# Designing a nanobody against an Azospirillum antitoxin domain

The site on this target, an antitoxin Xre/MbcA/ParS-like toxin-binding domain-containing protein from Azospirillum, poses a problem of mixed chemistry. Hydrophobic side chains on its helices lie among arginines and beside an acidic N-terminal segment, so a binder has to cover greasy surface while leaving the charges either paired or in water.

The target sequence is: MGDEMTPDEFLPPDARARFDRIRATAREVFGDDYKARYFLVRPHPQLESRRPMALLLTEGDEGVRRVQDILRSHRTAAKG

The starting nanobody is: EVQLLESGGGEVQPGGSLRLSCAASGFTFSDAVMSWYRQAPGKQREWVSIITSDGSTSYAESVKGRFTISRDNAKNTLYLQMSSLRAEDTAVYYCARPNILLLVLYGGGGPVYWGQGTLVTVKP

Folding the sequences together gives this model.
Amino acid sequence: MGDEMTPDEFLPPDARARFDRIRATAREVFGDDYKARYFLVRPHPQLESRRPMALLLTEGDEGVRRVQDILRSHRTAAKG
Amino acid sequence: EVQLLESGGGEVQPGGSLRLSCAASGFTFSDAVMSWYRQAPGKQREWVSIITSDGSTSYAESVKGRFTISRDNAKNTLYLQMSSLRAEDTAVYYCARPNILLLVLYGGGGPVYWGQGTLVTVKP
């Protein structure tokens, strides 16, 4: 097995904080941990078929903003 | 068993180029997020570059514009093309597979698989 290390040692700067924020928001929006995880790992049409997790890893704060915008639109639709 | 084997390190003059390779086995390489790290003598390991399964990339500021990460999923191989090398790039370079699913699912770290490293020395 490999050595255990914190995500900050293996990821772009602040990537863990970005994941923590978005995971919490997705869980609130979907009300379901499975749906929140599915959202993060699957390609999304509004992201040119990229995965939300890919943006969080490679686009910094802009990635967070784009993913949050999608979650906001889902929150409005889900409550409607 | 997960195995990662780096190669391609060596001595090079400033401004030179090297291409590092990482042969991977024991997991579905095409689904994995892959990373390069380095550790200079007496310093902590630092992240160098990451490539996602969908091909998106990101780089540490210190190497942006000089290094290119890539993957060949048919050969289960990760690459780092290094150019315009500088003395501060001297380090042992490690190929790694971070456990991104644990981060996504649970917010925690988990086992990271990495190789033995390959030494890059940029002469003064």

Residues are numbered sequentially along each chain, without an antibody numbering scheme. All structures here, and all judgments of whether a change strengthens, weakens or preserves binding, are computed rather than measured.

At the start, the binder's CDR3 lays Ile100, Leu103 and Val104 across the target's helices. CDR2 meets the target around Arg50 and Thr58, while framework Tyr37 and Trp47 rest on target Phe10 and Pro12, respectively.

1. Once Gly110 to Tyr and Pro111 to Val are made, the binder is predicted to grip the target about as tightly as the starting design, which remains the current lead. Both CDR3 positions only graze the target's N-terminal segment before and after, so the added bulk apparently finds little to hold.

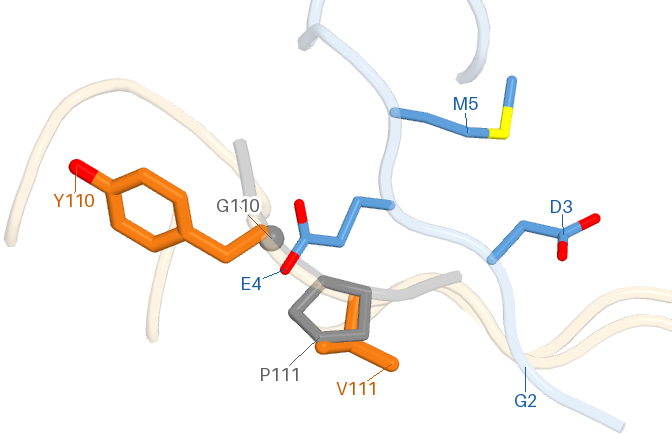
Gly110 to Tyr and Pro111 to Val beside target Gly2 through Met5, with old side chains gray, new ones orange and target residues blue. Throughout, dashed lines are the polar contacts of just the one model drawn; the text goes by what most predictions agree on, which may be fewer bonds.

2. The predicted grip of the candidate with Ser58 to Tyr and Gly107 to Tyr loosens. In the current lead, CDR2 Ser58 rests on target Thr58, and CDR3 Gly107 makes a backbone hydrogen bond to target Arg16. The candidate cannot be placed reliably, so no contact explains the loss, and it is dropped.

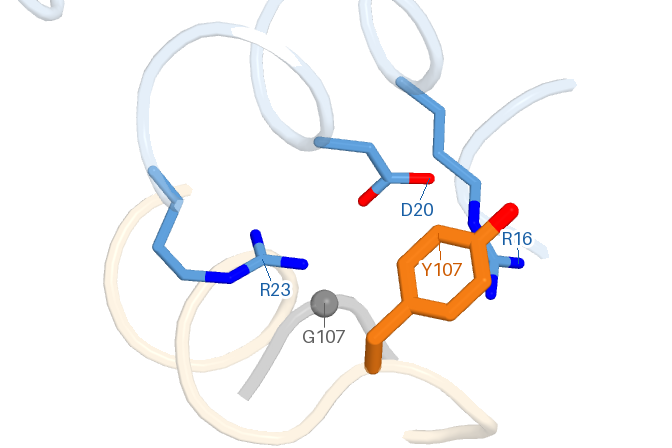
Gly107 to Tyr, laid onto the earlier design's pose, near target Arg16, Asp20 and Arg23.

3. Once Ser58 to Thr and Tyr113 to Phe are in the sequence, predicted affinity is essentially unchanged. These conservative substitutions preserve the packing on target Thr58 and Gly2, respectively, although binder Leu103 loses its backbone hydrogen bond to target Arg23. Neither is kept.

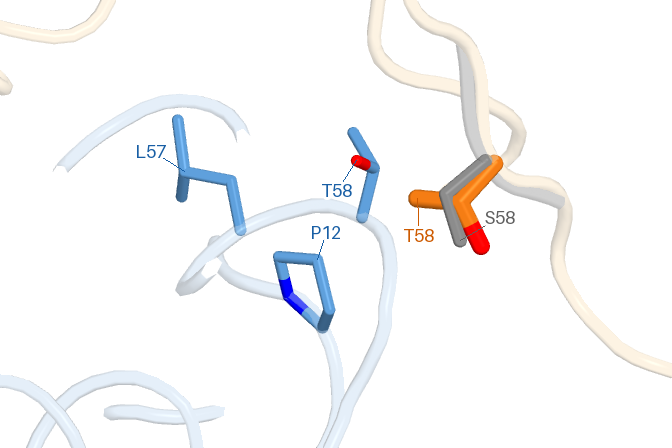
Ser58 to Thr beside target Pro12, Leu57 and Thr58.

4. For Thr57 to Glu with Gly107 to His, computed affinity is similar to that of the current lead, which stays. Binder position 57 only brushes target Thr58 either way. His107 gives up the backbone bond to target Arg16, a loss perhaps offset by binder Leu101 settling on target Met53.

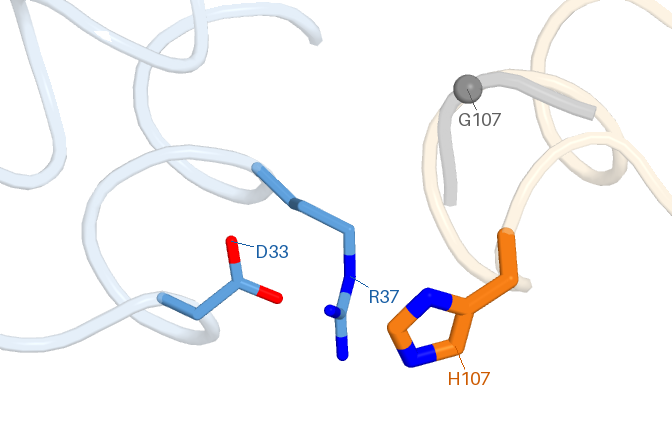
Gly107 to His near target Asp33 and Arg37, with the old binder laid onto the new pose.

5. With Leu101 to Glu and Tyr106 to Ser, the binder is expected to hold the target more tightly, and this candidate becomes the current lead. In CDR3, Leu101 hardly reaches target Val41, whereas Glu101 forms a salt bridge with target Arg51 and lies against Met53. Binder position 106 stays peripheral. The charge pair is the likelier source of the gain, though the substitutions are not tested apart.

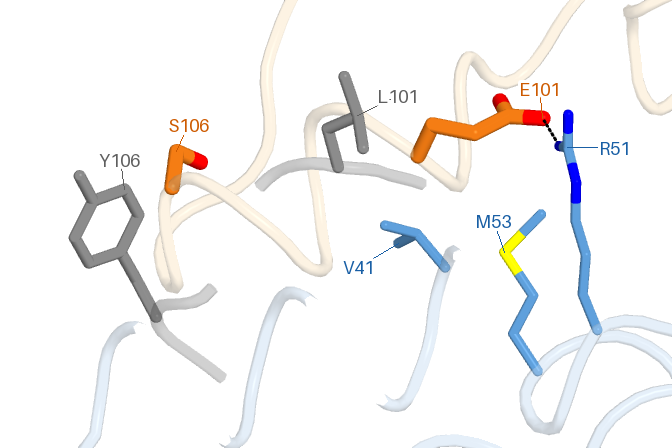
Leu101 to Glu and Tyr106 to Ser, with target Val41, Arg51 and Met53.

6. The modelled grip of the candidate with Ile50 to Asn and Ser56 to Thr loosens sharply, and it is discarded. In the current lead's CDR2, Ile50 covers target Pro12 and Leu57, and Ser56 hydrogen-bonds to target Arg50. A polar amide may suit that hydrophobic patch poorly, but without a trustworthy pose this is conjecture.

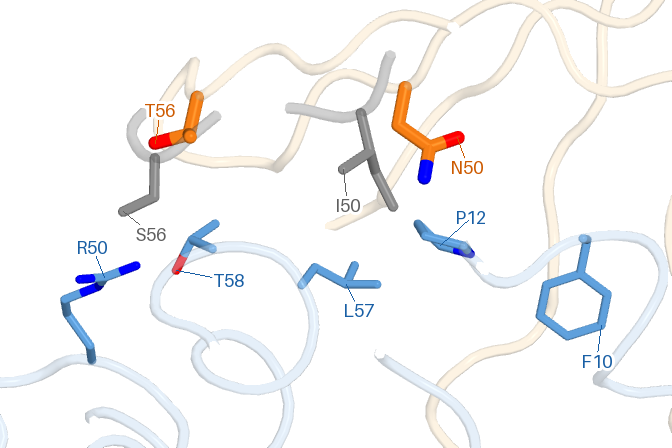
Ile50 to Asn and Ser56 to Thr, with target Pro12, Arg50, Leu57 and Thr58.

7. With Thr52 to Ser and Val112 to Ser in the sequence, predicted affinity is lower, so neither is kept. Lacking threonine's methyl group, Ser52 scarcely reaches target Ala54, and binder Ile50 loses target Leu57. Ser112 still meets target Phe10, but offers the ring a more polar partner. Poorer hydrophobic packing may outweigh the hydrogen bonds gained elsewhere.

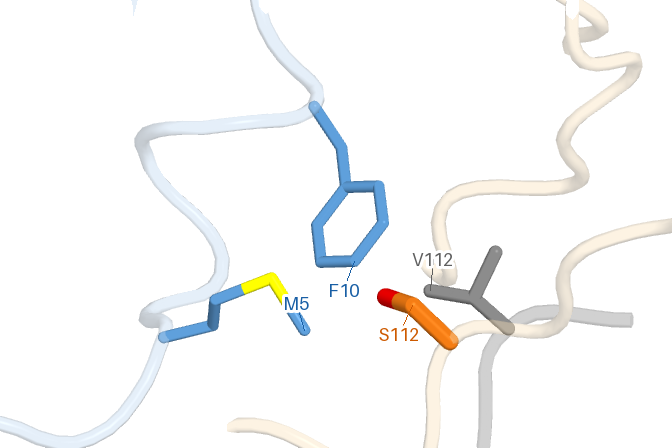
Val112 to Ser beside target Met5 and Phe10.

8. For Ser58 to Asn with Val104 to Ile, computed affinity is close to that of the current lead, which is retained. Asn58 hydrogen-bonds to the backbone of target Leu57, and Ile104 extends its packing beyond target Leu40 and Val41 to Phe19, Arg37 and Met53. However, the backbone bond to target Arg37 goes, as does binder Ile100's contact with target Leu57, so gains and losses may cancel.

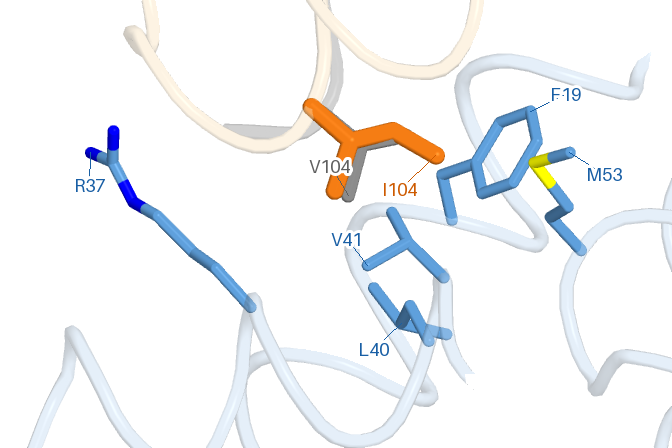
Val104 to Ile among target Phe19, Arg37, Leu40, Val41 and Met53.

9. Once Leu102 to Arg and Leu103 to Trp are made, the binder is predicted to grip far more tightly, and both pass into the current lead. Where Leu103 rests only on target Leu11, Trp103 spreads over target Pro7, Phe10, Leu11, Arg16 and Phe19. Binder position 102 has no stable contact in either model, so the broad indole on this largely hydrophobic surface is the probable explanation.

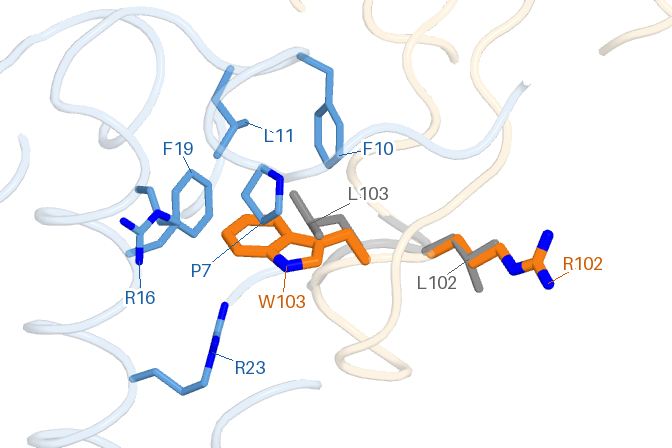
Leu103 to Trp and Leu102 to Arg, with target Pro7, Phe10, Leu11, Arg16 and Phe19.

10. The predicted hold of the candidate with Asp31 to Ser and Ser58 to Tyr weakens greatly, and it is set aside. In CDR1, Ser31 loses a marginal approach to target Arg51, and binder Val33 leaves target Leu57. Yet Tyr58 adds packing on target Pro12 and a hydrogen bond to Asp14, so the contacts do not readily explain so large a drop.

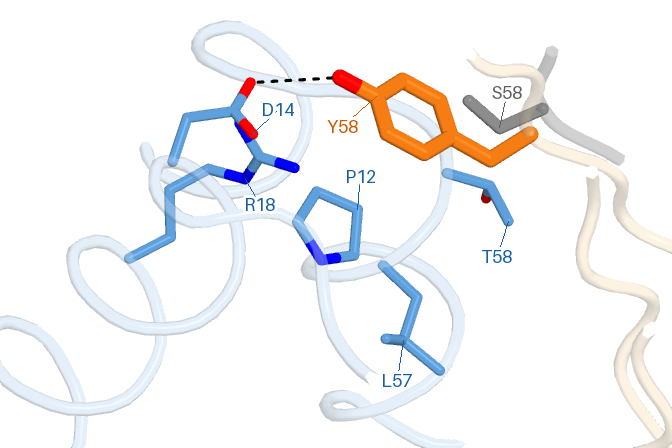
Ser58 to Tyr near target Pro12, Asp14 and Thr58.

11. Once Asp31 to Gly and Gly109 to Asp are in place, expected affinity is about the same, and the current lead stands. Gly31 remains at the fringe of target Arg51, while Asp109 comes near the like charge of target Glu4 without evident cost. Binder Asp31 thus looks dispensable, which casts suspicion on Tyr58 in the previous candidate.

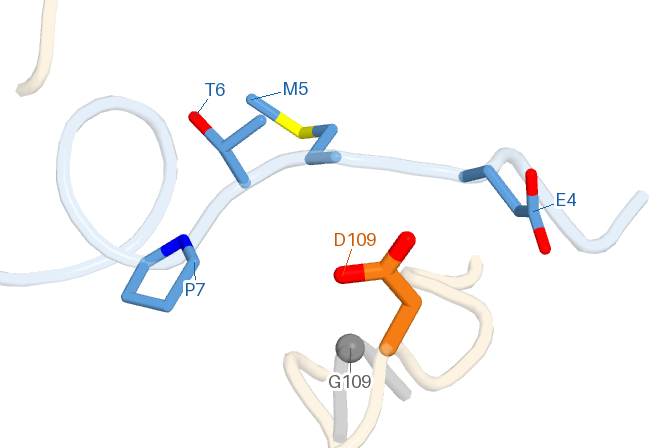
Gly109 to Asp beside target Glu4 through Pro7.

12. For Asp54 to Ala with Trp103 to Gln, predicted affinity falls far below that of the current lead, and both are rejected. Ala54 forfeits CDR2's salt bridge to target Arg50, and binder Ser56 loses its hydrogen bond to the same arginine. Of the surface the indole covers, Gln103 keeps only target Pro7. Either loss could be costly, and their shares cannot be separated.

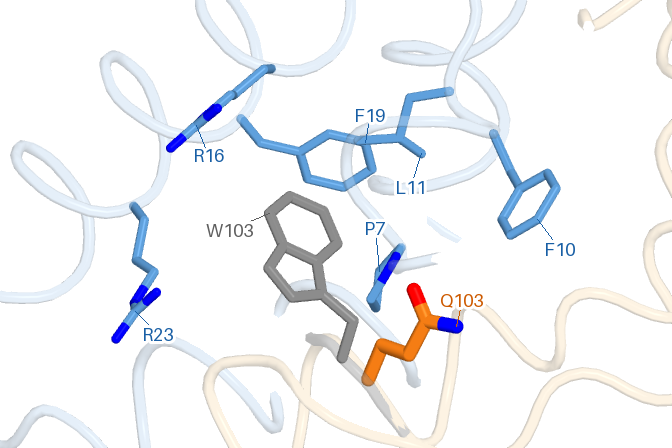
Trp103 to Gln with target Pro7, Phe10, Leu11, Arg16 and Phe19.

13. With Thr52 to Phe and Val112 to Lys, the binder is expected to grip more loosely than the current lead, which stays. Phe52 adds target Thr58 to its contacts, but binder Val33 and Ile50 both come off target Leu57, and Ile50 also leaves target Pro12. The ring may be displacing its neighbours. Lys112 merely skims target Glu4, without forming a salt bridge.

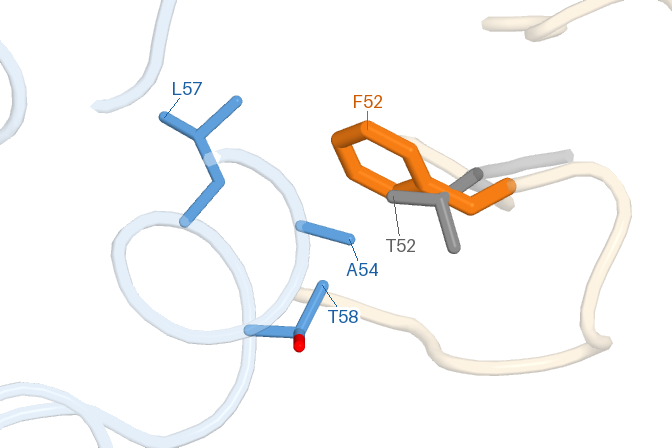
Thr52 to Phe beside target Ala54, Leu57 and Thr58.

14. The computed grip of the candidate with Ile50 to Phe and Thr57 to Gly loosens greatly, so it goes no further. Phe50 retains target Pro12 and Leu57 and adds Leu11, while binder position 57 remains marginal. These contacts do not account for the loss, though a strained fit of the ring or a more flexible CDR2 might.

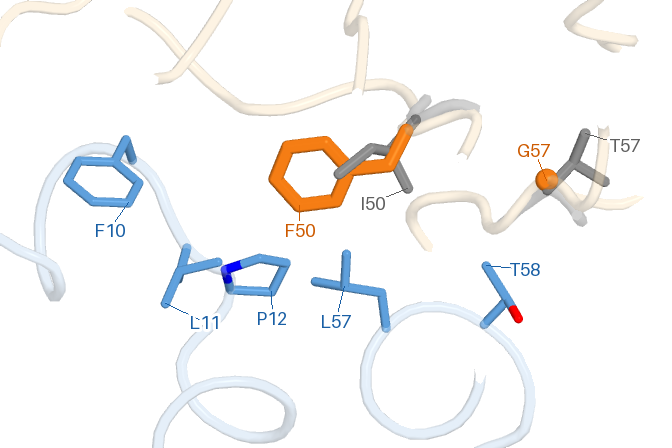
Ile50 to Phe and Thr57 to Gly, with target Leu11, Pro12, Leu57 and Thr58.

15. Once Trp103 to Leu and Ser106 to Tyr are in the sequence, predicted affinity is much lower, and neither reversion is kept. Leu103 holds target Pro7 and Leu11 but relinquishes Phe10, Arg16 and Phe19, while binder position 106 only grazes target Arg37 either way. Since binder Arg102 is still present, this strengthens the case for tryptophan as the main contributor in candidate 9.

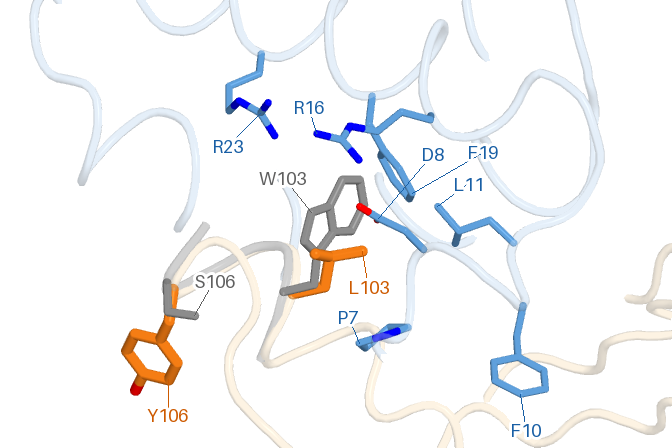
Trp103 to Leu and Ser106 to Tyr, with target Pro7, Phe10, Leu11, Arg16 and Phe19.

16. For Val104 to Ile with Gly110 to Ala, modelled affinity is higher, and the candidate becomes the current lead. Ile104 keeps target Phe19, Leu40 and Val41, adds Met53, and engages Arg37 through both packing and a backbone hydrogen bond. Ala110 rests on target Phe10 and pairs its backbone with that of target Met5. Isoleucine brought no net gain in candidate 8, so the benefit may depend on the alanine or on the other differences between those designs.

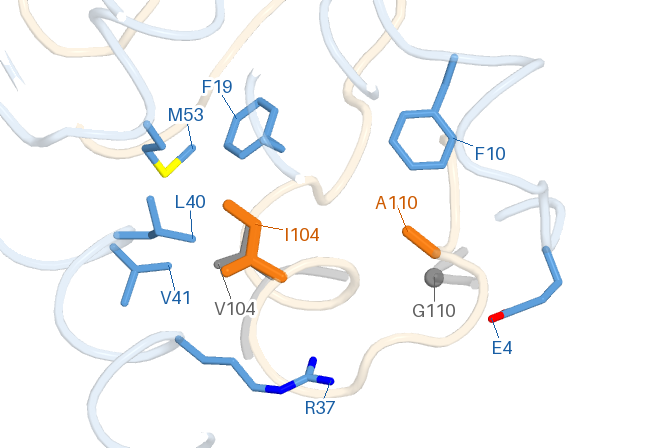
Val104 to Ile and Gly110 to Ala, with target Phe10, Phe19, Arg37, Leu40, Val41 and Met53.

17. Once Glu101 to Leu and Ala110 to Gly are made, the binder is predicted to hold more loosely, so both are dropped. Leu101 still lies against target Val41 and Met53 but cannot pair with Arg51. Gly110 loses the backbone bond to target Met5 and most of its contact with Phe10. This fits the reading of candidates 5 and 16, without showing which loss matters more.

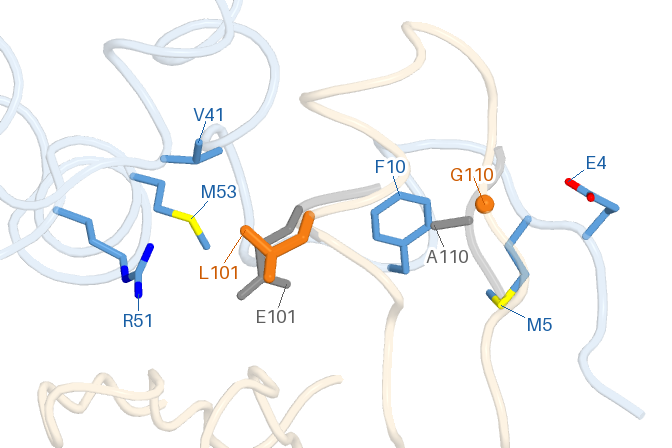
Ala110 to Gly and Glu101 to Leu, with target Met5, Phe10, Val41, Arg51 and Met53.

18. The predicted grip of the candidate with Ser58 to Ile and Ile104 to Trp weakens sharply, and it is not adopted. Ile58 still sits on target Thr58. Trp104 reaches target Arg23 but abandons Val41 and Met53, and binder Glu101 loses its salt bridge to target Arg51. The indole may be too large for this spot, although Ile58 could also contribute.

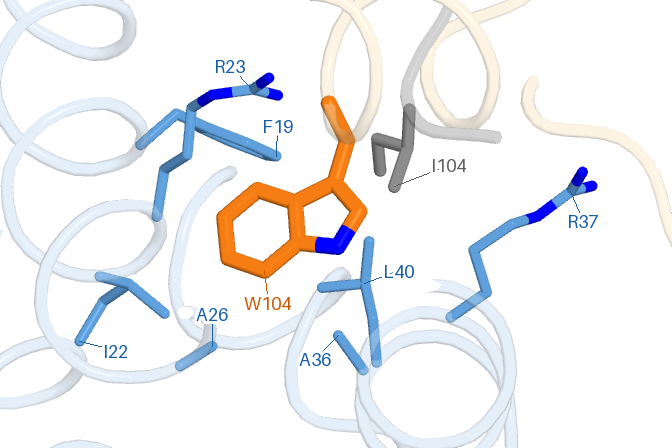
Ile104 to Trp among target Phe19, Arg23, Arg37 and Leu40.

The best design overall is candidate 16, predicted to bind far more strongly than the start, with a confidently modelled interface. It carries Leu101 to Glu, Leu102 to Arg, Leu103 to Trp, Val104 to Ile, Tyr106 to Ser and Gly110 to Ala, all in CDR3. Its model also shows a salt bridge from Arg102 to target Glu4, which is absent in candidate 9.

Its sequence is: EVQLLESGGGEVQPGGSLRLSCAASGFTFSDAVMSWYRQAPGKQREWVSIITSDGSTSYAESVKGRFTISRDNAKNTLYLQMSSLRAEDTAVYYCARPNIERWILSGGGAPVYWGQGTLVTVKP

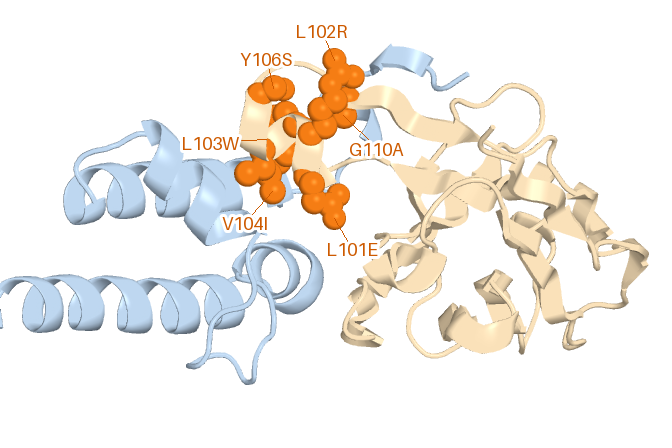
The final complex, with the target pale blue, the binder pale orange and side chains that differ from the start as orange spheres.

Against this target, the predictions favor a CDR3 whose hydrophobic side chains match the surface in shape. That means a broad tryptophan at 103 over target Pro7, Phe10, Leu11 and Phe19, and a branched aliphatic residue at 104 against target Leu40, Val41 and Met53. Around these, they favor glutamate at 101 to pair with target Arg51, and alanine at 110 where the backbone meets target Met5. Because the substitutions come in pairs, each assignment is an inference.

In CDR2, the predictions favor keeping Ile50 and Thr52 over target Pro12, Ala54 and Leu57, Asp54 and Ser56 beside target Arg50, and a small polar residue at 58. Framework Tyr37 and Trp47 also belong to the interface but are never varied. The changes to avoid, on this evidence, are shrinking Trp103, removing the acidic partners of the target's arginines, and placing aromatic rings at binder positions 50, 52, 58 or 104, where new contacts can accompany weaker predicted binding.